# Designing an antibody Fv against bacterial single-stranded DNA-binding protein

Target sequence: MSQYSINRVVLVGRLTQDPELRALPSGTSVCAMRIACNSRQRDADGTYSERPNYFDVSSFGAAGENVAEFMRKGSRVAIDGRLEWREWEAEQKKRQAVSIVADSVMFLDSPGERRAEEGGELAGVGAGGADDGLDF

Starting Fv, with each chain numbered sequentially: VH: EVQLVQSGAEVKKPGESLRISCKGSGYDFAVSVIEWVRQMPGKGLEWMGDILPEYDATNYSPSFQGHVTISADKSISTAYLQWSSLKASDTAMYYCARRHFFGNTSADYWGQGTLVTVSS VL: DIVMTQTPLSLPVTPGEPASISCKSSQSLVYRRSGENYLTWYLQKPGQSPQLLIYWASDRASGVPDRFSGSGSGTDFTLKISRVEAEDVGVYYCQNTYIIPRTFGQGTKLEIK

In silico complex, binder last:
């Protein structure tokens, strides 16, 4: 426990691909998500455009299993999680990367949209539900 | 540039142990899946299993479960395929291949192959 | 286990002519939530490692010429080569990339007549 550190990531975006679930040796699961989270950028001519950002997010356990069961490419999602830093050697140079581990995942698709596409079960049941009030 | 470099060809006798290797470079090894594929002489491709090195998470084809061990050492970006006791039927070319865990699910880079010959 | 069945197993072709390879799976390869088909095509040229051609049934991998195309859905998939060239000889494999075990088809050997 570190009461002297803050490590929090909040994202709202869409999955760029279907999530992938894998079992770990412990029996728990990990789910891979790639999330597009666009930023607004002012172009040289004074108009605005969107610049995509792509983040790799892992979700563990029941939360990850729910992602894999209910979400798909294009699903709208909110992430509350933390950054993880890694270092490795490639081509005789040290490389580093930052990835995101989700503590919670919220399904943001409307109930009608989920029903029409998935045939019944709502994403995010028991994990916070759909939130129609969040827009991007 | 992404590369997968496999260990050299092996000539072994039945009952001997063997570990072959696959070293990845030019990408984030720990969070990419390494797959092992067997090709017996004159035959097609057979998926043997895979590993996600970050979590030491393996999957095996039922045909290979208990016959081989897949492992990885992410500190040196290397995956391994291991037999505790080789059989003549293990004579084959063995490929490693990489796929993304966070991307598409298809093997986009392949090693050059390791020929294993098991004969008395 | 999903069984992947390729036809034909041998495909002699005259250069410049089209070629078509069928791959059928014993179970659907569709991710029902997105409709994406998890079927992959590879080419293994003589003496070489396999190389990725098509992923998600229809998307060409980087560097793959547009004469290669994939189509199909569910359990029935097709790889087409619009005009076969000499460099296209080799063995073509489909693979279930949906669920484990990620089984391959038997292979289709494309050869020049």
């Amino acid at each position: 426990m570190s009461q002297y550190s803050i490590n929090r990531v909040v994202l709202v975006g869409r999955l760029t691909q279907d999530p992938e679930l894998r079992a770990l040796p412990s029996g728990t699961s990990v789910c891979a998500m790639r999330i597009a989270c666009n930023s607004r950028q002012r172009d040289a001519d004074g108009t605005y455009s969107e610049r995509p950002n792509y983040f790799d997010v892992s979700s563990f356990g029941a939360a990850g299993e729910n992602v894999a069961e209910f979400m798909r490419k294009g699903s709208r999602v909110a992430i509350d999680g933390r950054l993880e830093w890694r270092e490795w050697e490639a081509e005789q140079k040290k490389r580093q990367a930052v990835s995101i581990v989700a503590d919670s995942v919220m399904f943001l698709d409307s109930p009608g949209e989920r029903r029409a596409e998935e045939g019944g079960e709502l994403a995010g049941v028991g994990a916070g539900g759909a939130d129609d009030g969040l827009d991007f | 540039e992404v590369q997968l470099v496999q260990s050299g060809a092996e000539v072994k006798k039945p009952g001997e142990s063997l570990r072959i290797s696959c070293k990845g470079s030019g990408y984030d090894f720990a969070v990419s899946v390494i797959e092992w594929v067997r090709q017996m002489p004159g035959k097609g491709l057979e998926w043997m299993g895979d590993i996600l090195p970050e979590y030491d998470a393996t999957n095996y084809s039922p045909s290979f479960q208990g016959h081989v061990t897949i492992s990885a050492d992410k500190s040196i970006s290397t995956a391994y395929l291991q037999w505790s006791s080789l059989k003549a039927s293990d004579t084959a070319m063995y490929y490693c291949a990489r796929r993304h865990f966070f991307g598409n699910t298809s093997a986009d880079y392949w090693g050059q192959g390791t020929l294993v010959t098991v004969s008395s | 286990d999903i069984v992947m069945t390729q036809t034909p197993l041998s495909l002699p072709v005259t250069p410049g002519e089209p070629a078509s390879i069928s791959c059928k799976s014993s179970q659907s390869l569709v991710y029902r939530r997105s409709g994406e088909n998890y079927l992959t095509w590879y080419l293994q040229k003589p003496g070489q490692s396999p190389q990725l051609l098509i992923y998600w049934a229809s998307d060409r991998a980087s560097g793959v010429p547009d004469r290669f195309s994939g189509s199909g859905s569910g359990t029935d998939f097709t790889l087409k080569i619009s005009r076969v060239e000499a460099e296209d000889v080799g063995v073509y494999y489909c693979q279930n990339t949906y669920i484990i075990p990620r089984t391959f088809g038997q292979g289709t050997k494309l050869e020049i007549k």

The structures and effects described here are a structural model's predictions, plausible but unverified by measurement.

## Step 1

Does changing heavy-chain Gly103 to Arg and light-chain Pro101 to Ile improve affinity?

Yes, predicted affinity improves, and this variant becomes the parent sequence. Gly103 only brushes target Gln17, whereas arginine forms a salt bridge with target Asp56 and packs against target Arg34 despite their like charges. Light-chain position 101 makes no steady contact either way. The salt bridge is a plausible cause, though the substitutions are not tested separately.

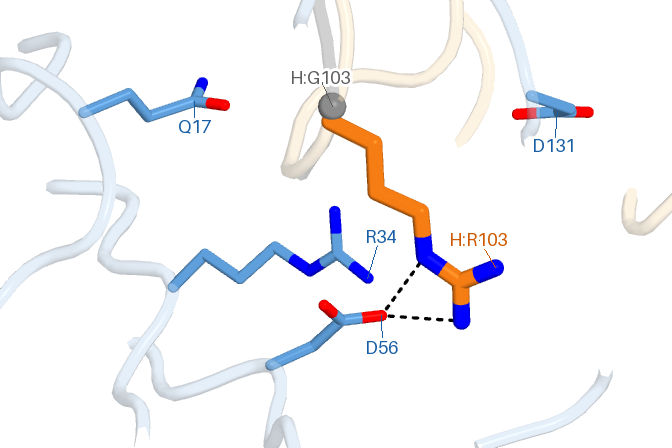
Heavy-chain Gly103 to Arg, with the old residue in gray, the new in orange and target Gln17, Arg34 and Asp56 in blue. These views use one predicted model apiece and draw its polar contacts as dashes; the text counts only contacts that most of the models share.

## Step 2

Could heavy-chain Ile51 to Leu and Ala57 to Pro weaken the interaction?

Yes, they likely weaken it greatly, so the parent sequence stays. Position 51 only grazes target Arg22 in either form. Proline keeps Ala57's packing on target Leu24 but loses its backbone hydrogen bond to Arg22. Proline has no amide hydrogen and constrains the backbone, making it the likelier culprit.

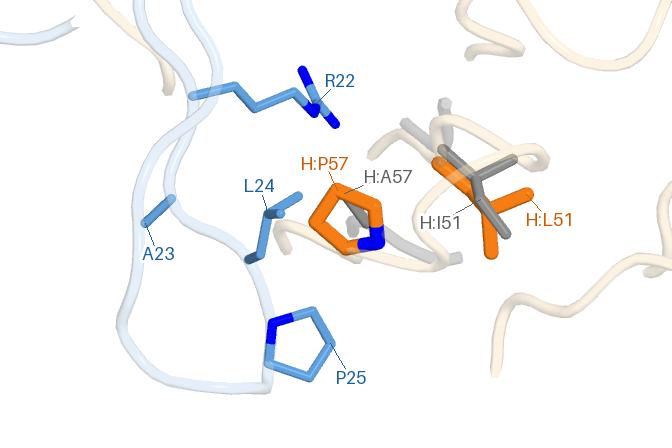
Heavy-chain Ile51 to Leu and Ala57 to Pro near target Arg22 and Leu24.

## Step 3

Does heavy-chain Ala57 to Trp leave affinity intact?

No, predicted affinity drops sharply, and the substitution is discarded. The model cannot place this variant reliably, so its contacts are unknown. Alanine sits close against target Arg22 and Leu24; together with step 2, this suggests the site needs a small residue with an ordinary backbone.

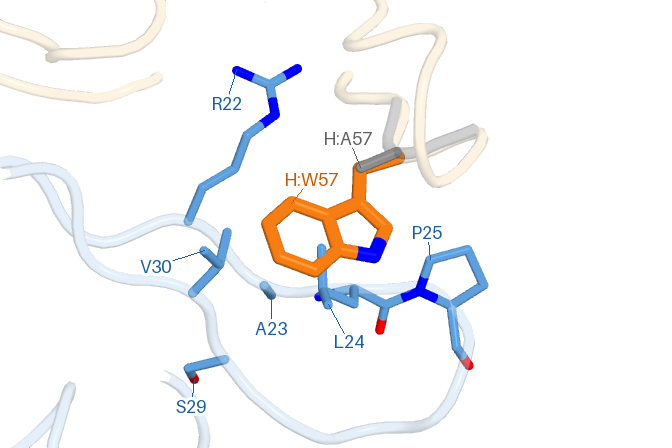
Heavy-chain Ala57 to Trp, overlaid on the parent's pose near target Arg22 and Leu24.

## Step 4

Can I order heavy-chain Asp50 to Phe with Arg103 to Phe without worrying about binding?

No, binding likely falls steeply, and the parent sequence stands. No trustworthy complex emerges. Asp50 pairs with target Arg22 and Arg103 with target Asp56. Phenylalanine can sustain neither salt bridge, and either loss could be responsible.

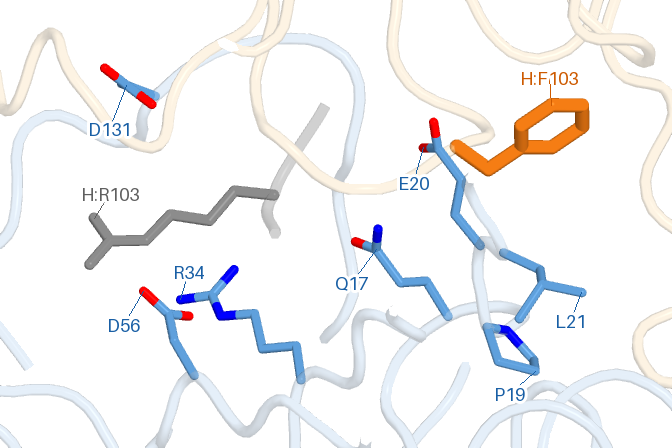
Heavy-chain Arg103 to Phe, overlaid on the parent's pose near target Arg34 and Asp56.

## Step 5

Do heavy-chain Phe102 to Ile and Asn104 to Met strengthen or weaken binding relative to the parent sequence?

They are predicted to weaken it greatly, and neither is kept. The binding arrangement becomes uncertain. In the parent, Phe102 lies across target Ala32, Asp56, Val57 and Ser58, while Asn104 only skims target Gln17 and Glu20. Branched isoleucine may cover that strand surface less well than a flat ring, although methionine could share the blame.

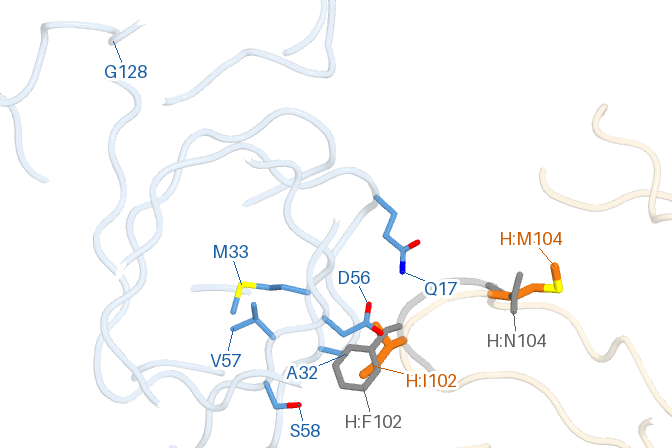
Heavy-chain Phe102 to Ile and Asn104 to Met near target Gln17, Ala32, Asp56, Val57 and Ser58.

## Step 6

Could you tell me whether heavy-chain Arg99 to Tyr improves affinity?

No, predicted affinity is steady, so Arg99 remains. Arginine forms a salt bridge with target Glu20 but lies near positively charged target Arg22. Tyrosine hydrogen-bonds to Glu20 without that repulsion, and nearby packing increases. These gains may offset the lost charge pair.

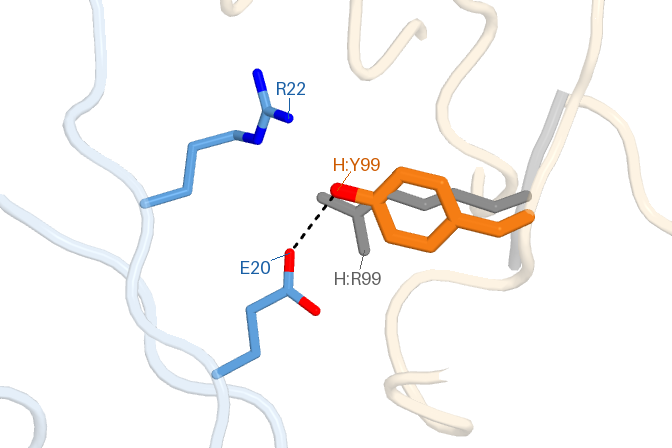
Heavy-chain Arg99 to Tyr beside target Glu20 and Arg22.

## Step 7

Could heavy-chain Tyr55 to Arg weaken the interaction?

Yes, it likely does, and Tyr55 is retained. Both residues pack on target Leu24 and Phe60, and arginine even adds a salt bridge to target Glu84. The contacts alone do not explain the decline; perhaps this hydrophobic patch prefers a ring to a flexible, charged chain.

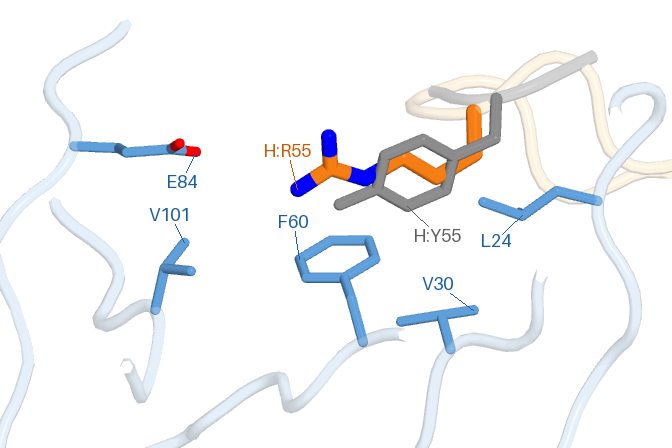
Heavy-chain Tyr55 to Arg near target Leu24, Phe60 and Glu84.

## Step 8

Do heavy-chain Val33 to Ile and light-chain Asp59 to Glu leave affinity unchanged?

No, predicted affinity actually increases, and both join the parent sequence. Valine hardly reaches target Arg22, while the longer isoleucine packs against it. Light-chain position 59 has no steady contact before or after. Closer packing probably helps, but its effect is not isolated.

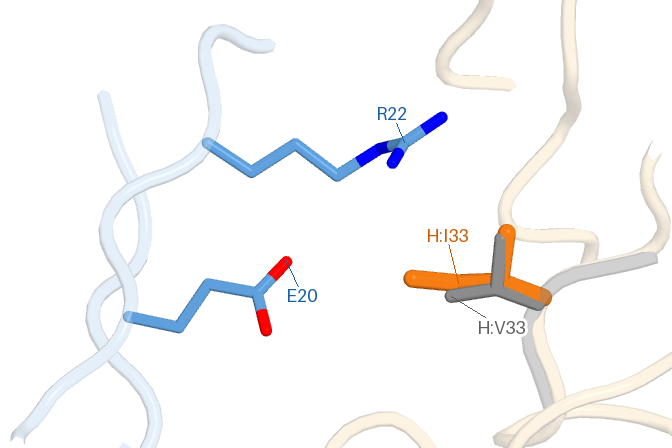
Heavy-chain Val33 to Ile beside target Glu20 and Arg22.

## Step 9

Can I order light-chain Glu36 to Gln without fear of losing binding?

Yes, binding should improve, and Gln36 enters the parent sequence. Glutamate lightly touches target Asp18 and Lys73, and glutamine only Asp18. No new contact explains the gain, though removing a negative charge near Asp18 may ease repulsion.

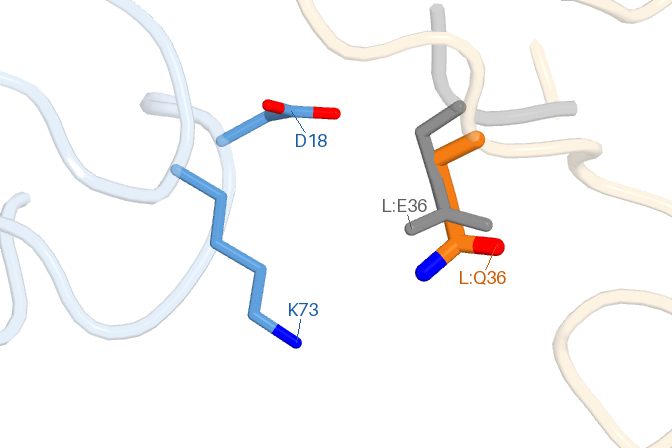
Light-chain Glu36 to Gln near target Asp18 and Lys73.

## Step 10

With heavy-chain Thr58 to Glu and Phe101 to His, does the Fv bind more or less tightly than the parent sequence?

Far less tightly in the model, so both are dropped. Position 58 stays at the fringe of target Arg22. Phe101 packs on target Glu20, Arg22, Val30 and Ala32, but the smaller, more polar histidine retains only Ala32. Heavy-chain Arg103 also loses its salt bridge to target Asp56, suggesting that the disturbance spreads along the loop.

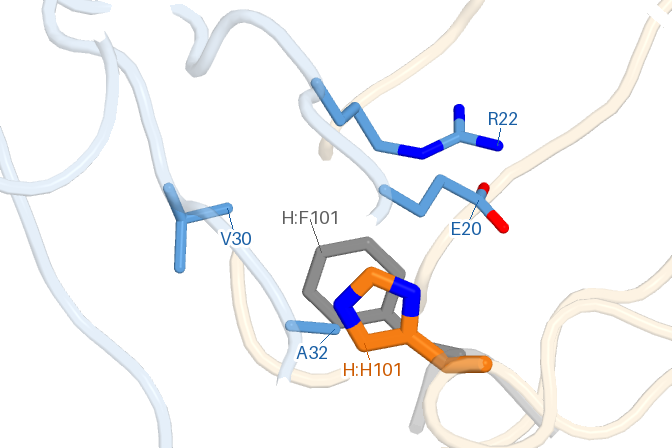
Heavy-chain Phe101 to His near target Glu20, Arg22, Val30 and Ala32.

## Step 11

Would heavy-chain Ala30 to Lys and Ile33 to Glu improve affinity?

No, predicted affinity drops substantially, and the parent sequence is unchanged. Position 30 makes only glancing contact, near target Arg86, either way. Glu33 keeps the packing on target Arg22 and adds a salt bridge, but sits near negatively charged target Glu20. Despite new polar contacts elsewhere, heavy-chain Tyr55 and Phe101 lose some packing. Crowding like charges may cost more than the bridge earns, though Lys30 could contribute.

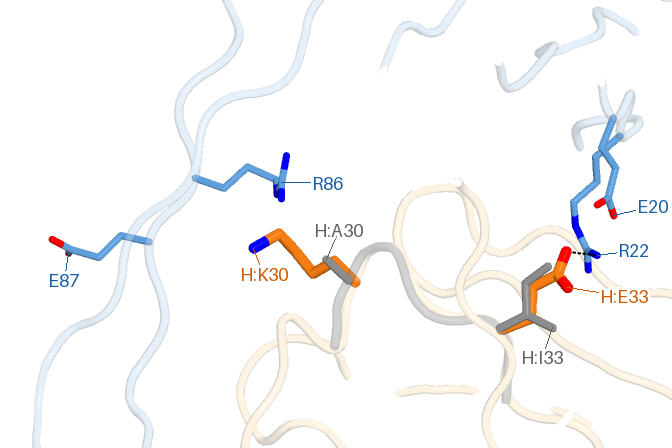
Heavy-chain Ala30 to Lys and Ile33 to Glu with target Glu20, Arg22, Arg86 and Glu87.

## Step 12

Could heavy-chain Gly26 to Tyr weaken the interaction?

Unlikely; it should stay similar, and Gly26 is kept. Glycine just brushes target Ala90 and Glu91. Tyrosine packs on Glu91 and hydrogen-bonds to it through the backbone, but contacts with this loop residue apparently add little.

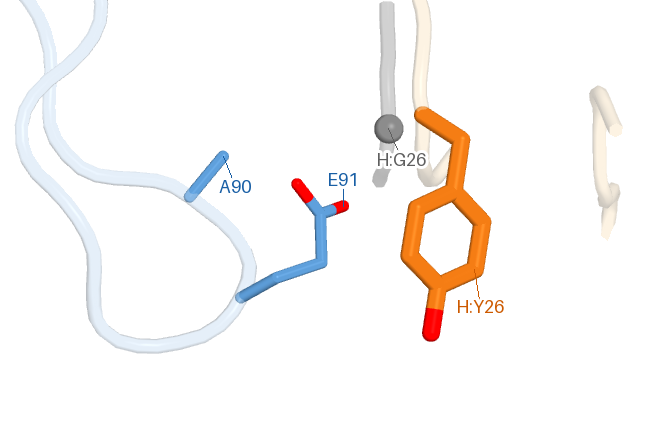
Heavy-chain Gly26 to Tyr beside target Ala90 and Glu91.

## Step 13

Does heavy-chain Phe102 to Tyr leave affinity intact?

Yes, predicted affinity is intact, though without a gain Phe102 stays. Tyrosine preserves the packing on target Ala32, Asp56, Val57 and Ser58 and makes a backbone hydrogen bond to target Gln17. The shared aromatic ring seems to be what matters.

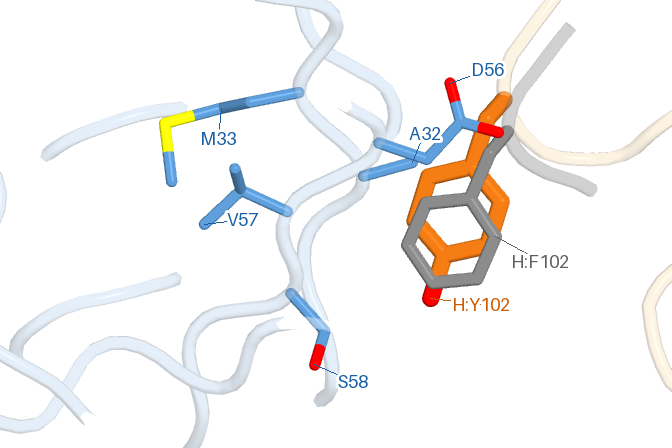
Heavy-chain Phe102 to Tyr against target Ala32, Asp56, Val57 and Ser58.

## Step 14

Can I safely order heavy-chain Phe102 to Asp with light-chain Arg32 to Leu?

No, binding likely drops heavily, and neither is adopted. The model finds no dependable placement. Light-chain Arg32 has no steady target contact in the parent, so suspicion falls on Asp102, which removes the ring and would put a negative charge near target Asp56.

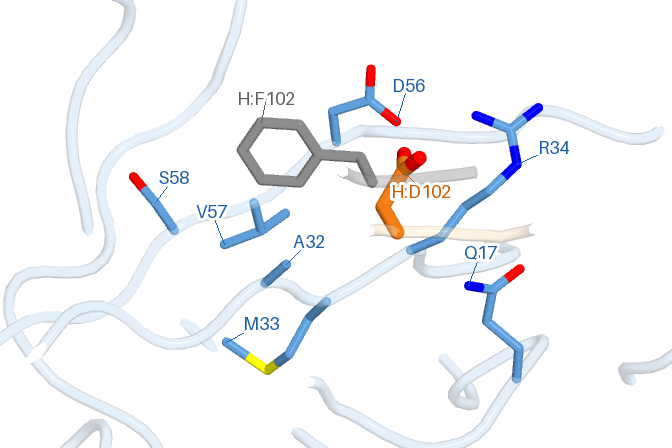
Heavy-chain Phe102 to Asp, overlaid on the parent's pose near target Ala32, Asp56, Val57 and Ser58.

## Step 15

Compared with the parent sequence, is affinity higher or lower with heavy-chain Leu52 to Ile and Arg103 to Ser?

It is predicted to be much lower, so the parent sequence holds. Position 52 packs on target Arg22 either way. Serine gives up the salt bridge to target Asp56 and only grazes target Gln17 and Arg34. Heavy-chain Tyr55 gains a hydrogen bond to target Ser58, while Phe102 loses its packing there. As in steps 1 and 4, arginine's reach and charge appear valuable, though another substitution again accompanies the change.

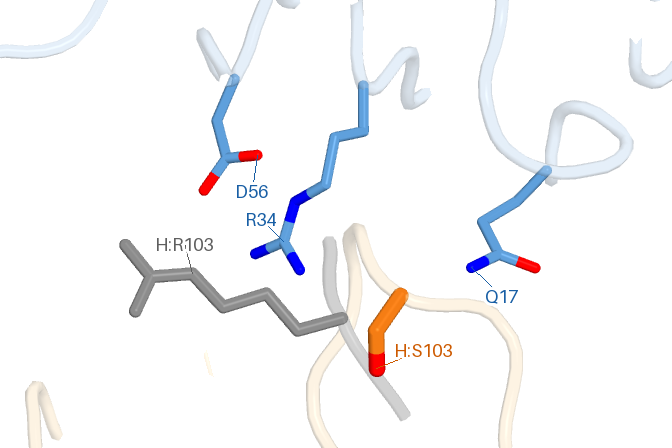
Heavy-chain Arg103 to Ser near target Gln17, Arg34 and Asp56.

## Step 16

Could you tell me whether heavy-chain Asp50 to Tyr and light-chain Arg33 to Glu improve affinity?

No, predicted affinity drops markedly, and both are discarded. How this variant would sit is unclear. Tyrosine cannot replace Asp50's salt bridge to target Arg22. Light-chain Arg33 packs on target Glu69, Phe70 and Arg72 and hydrogen-bonds to Glu69's backbone, a bond that glutamate cannot donate. Either change could explain the decline.

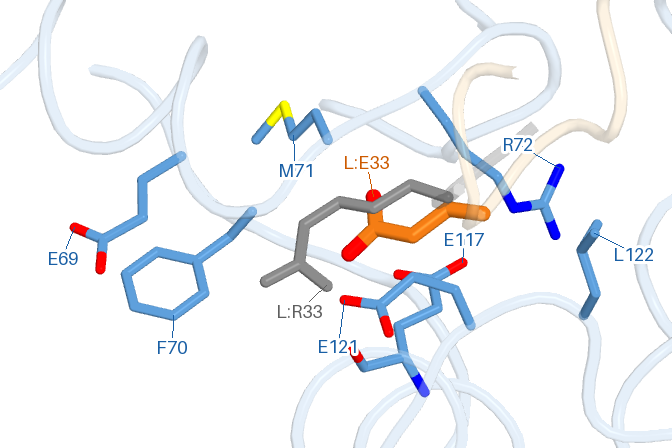
Light-chain Arg33 to Glu, overlaid on the parent's pose near target Glu69, Phe70 and Arg72.

## The resulting design and the target's preferences

The best design comes from step 9 and is predicted to bind far better than the starting Fv, with a confidently modelled interface. It carries heavy-chain Val33 to Ile and Gly103 to Arg, and light-chain Glu36 to Gln, Asp59 to Glu and Pro101 to Ile.

Final sequence: VH: EVQLVQSGAEVKKPGESLRISCKGSGYDFAVSIIEWVRQMPGKGLEWMGDILPEYDATNYSPSFQGHVTISADKSISTAYLQWSSLKASDTAMYYCARRHFFRNTSADYWGQGTLVTVSS VL: DIVMTQTPLSLPVTPGEPASISCKSSQSLVYRRSGQNYLTWYLQKPGQSPQLLIYWASERASGVPDRFSGSGSGTDFTLKISRVEAEDVGVYYCQNTYIIIRTFGQGTKLEIK

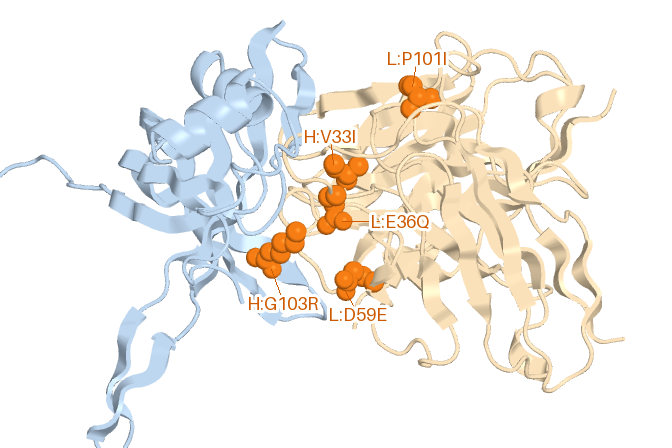
The final complex, with the target in pale blue, the Fv in pale orange and the substituted side chains as orange spheres.

The predictions favor aromatic rings on the target's strands: heavy-chain Tyr55 on Leu24 and Phe60, Phe101 on Val30 and Ala32, and Phe or Tyr at 102 over Ala32 and Asp56 to Ser58. Beside them, heavy-chain Arg103 pairs with target Asp56. Around target Arg22, they favor heavy-chain Asp50 for charge, Ile33 for packing and a small Ala57 for its backbone hydrogen bond. Heavy-chain position 99 accepts Arg or Tyr facing target Glu20. On the light chain, they favor neutral Gln36 near target Asp18, and the best design keeps Arg33 against target Glu69 and Phe70.

They disfavor bulk or proline at heavy-chain 57, aromatic replacements for Asp50, loss of those rings or Arg103, and added negative charge near target Glu20 or Asp56. Much of this evidence comes from paired substitutions, so individual roles remain inferences. An extra salt bridge alone does not ensure better predicted binding.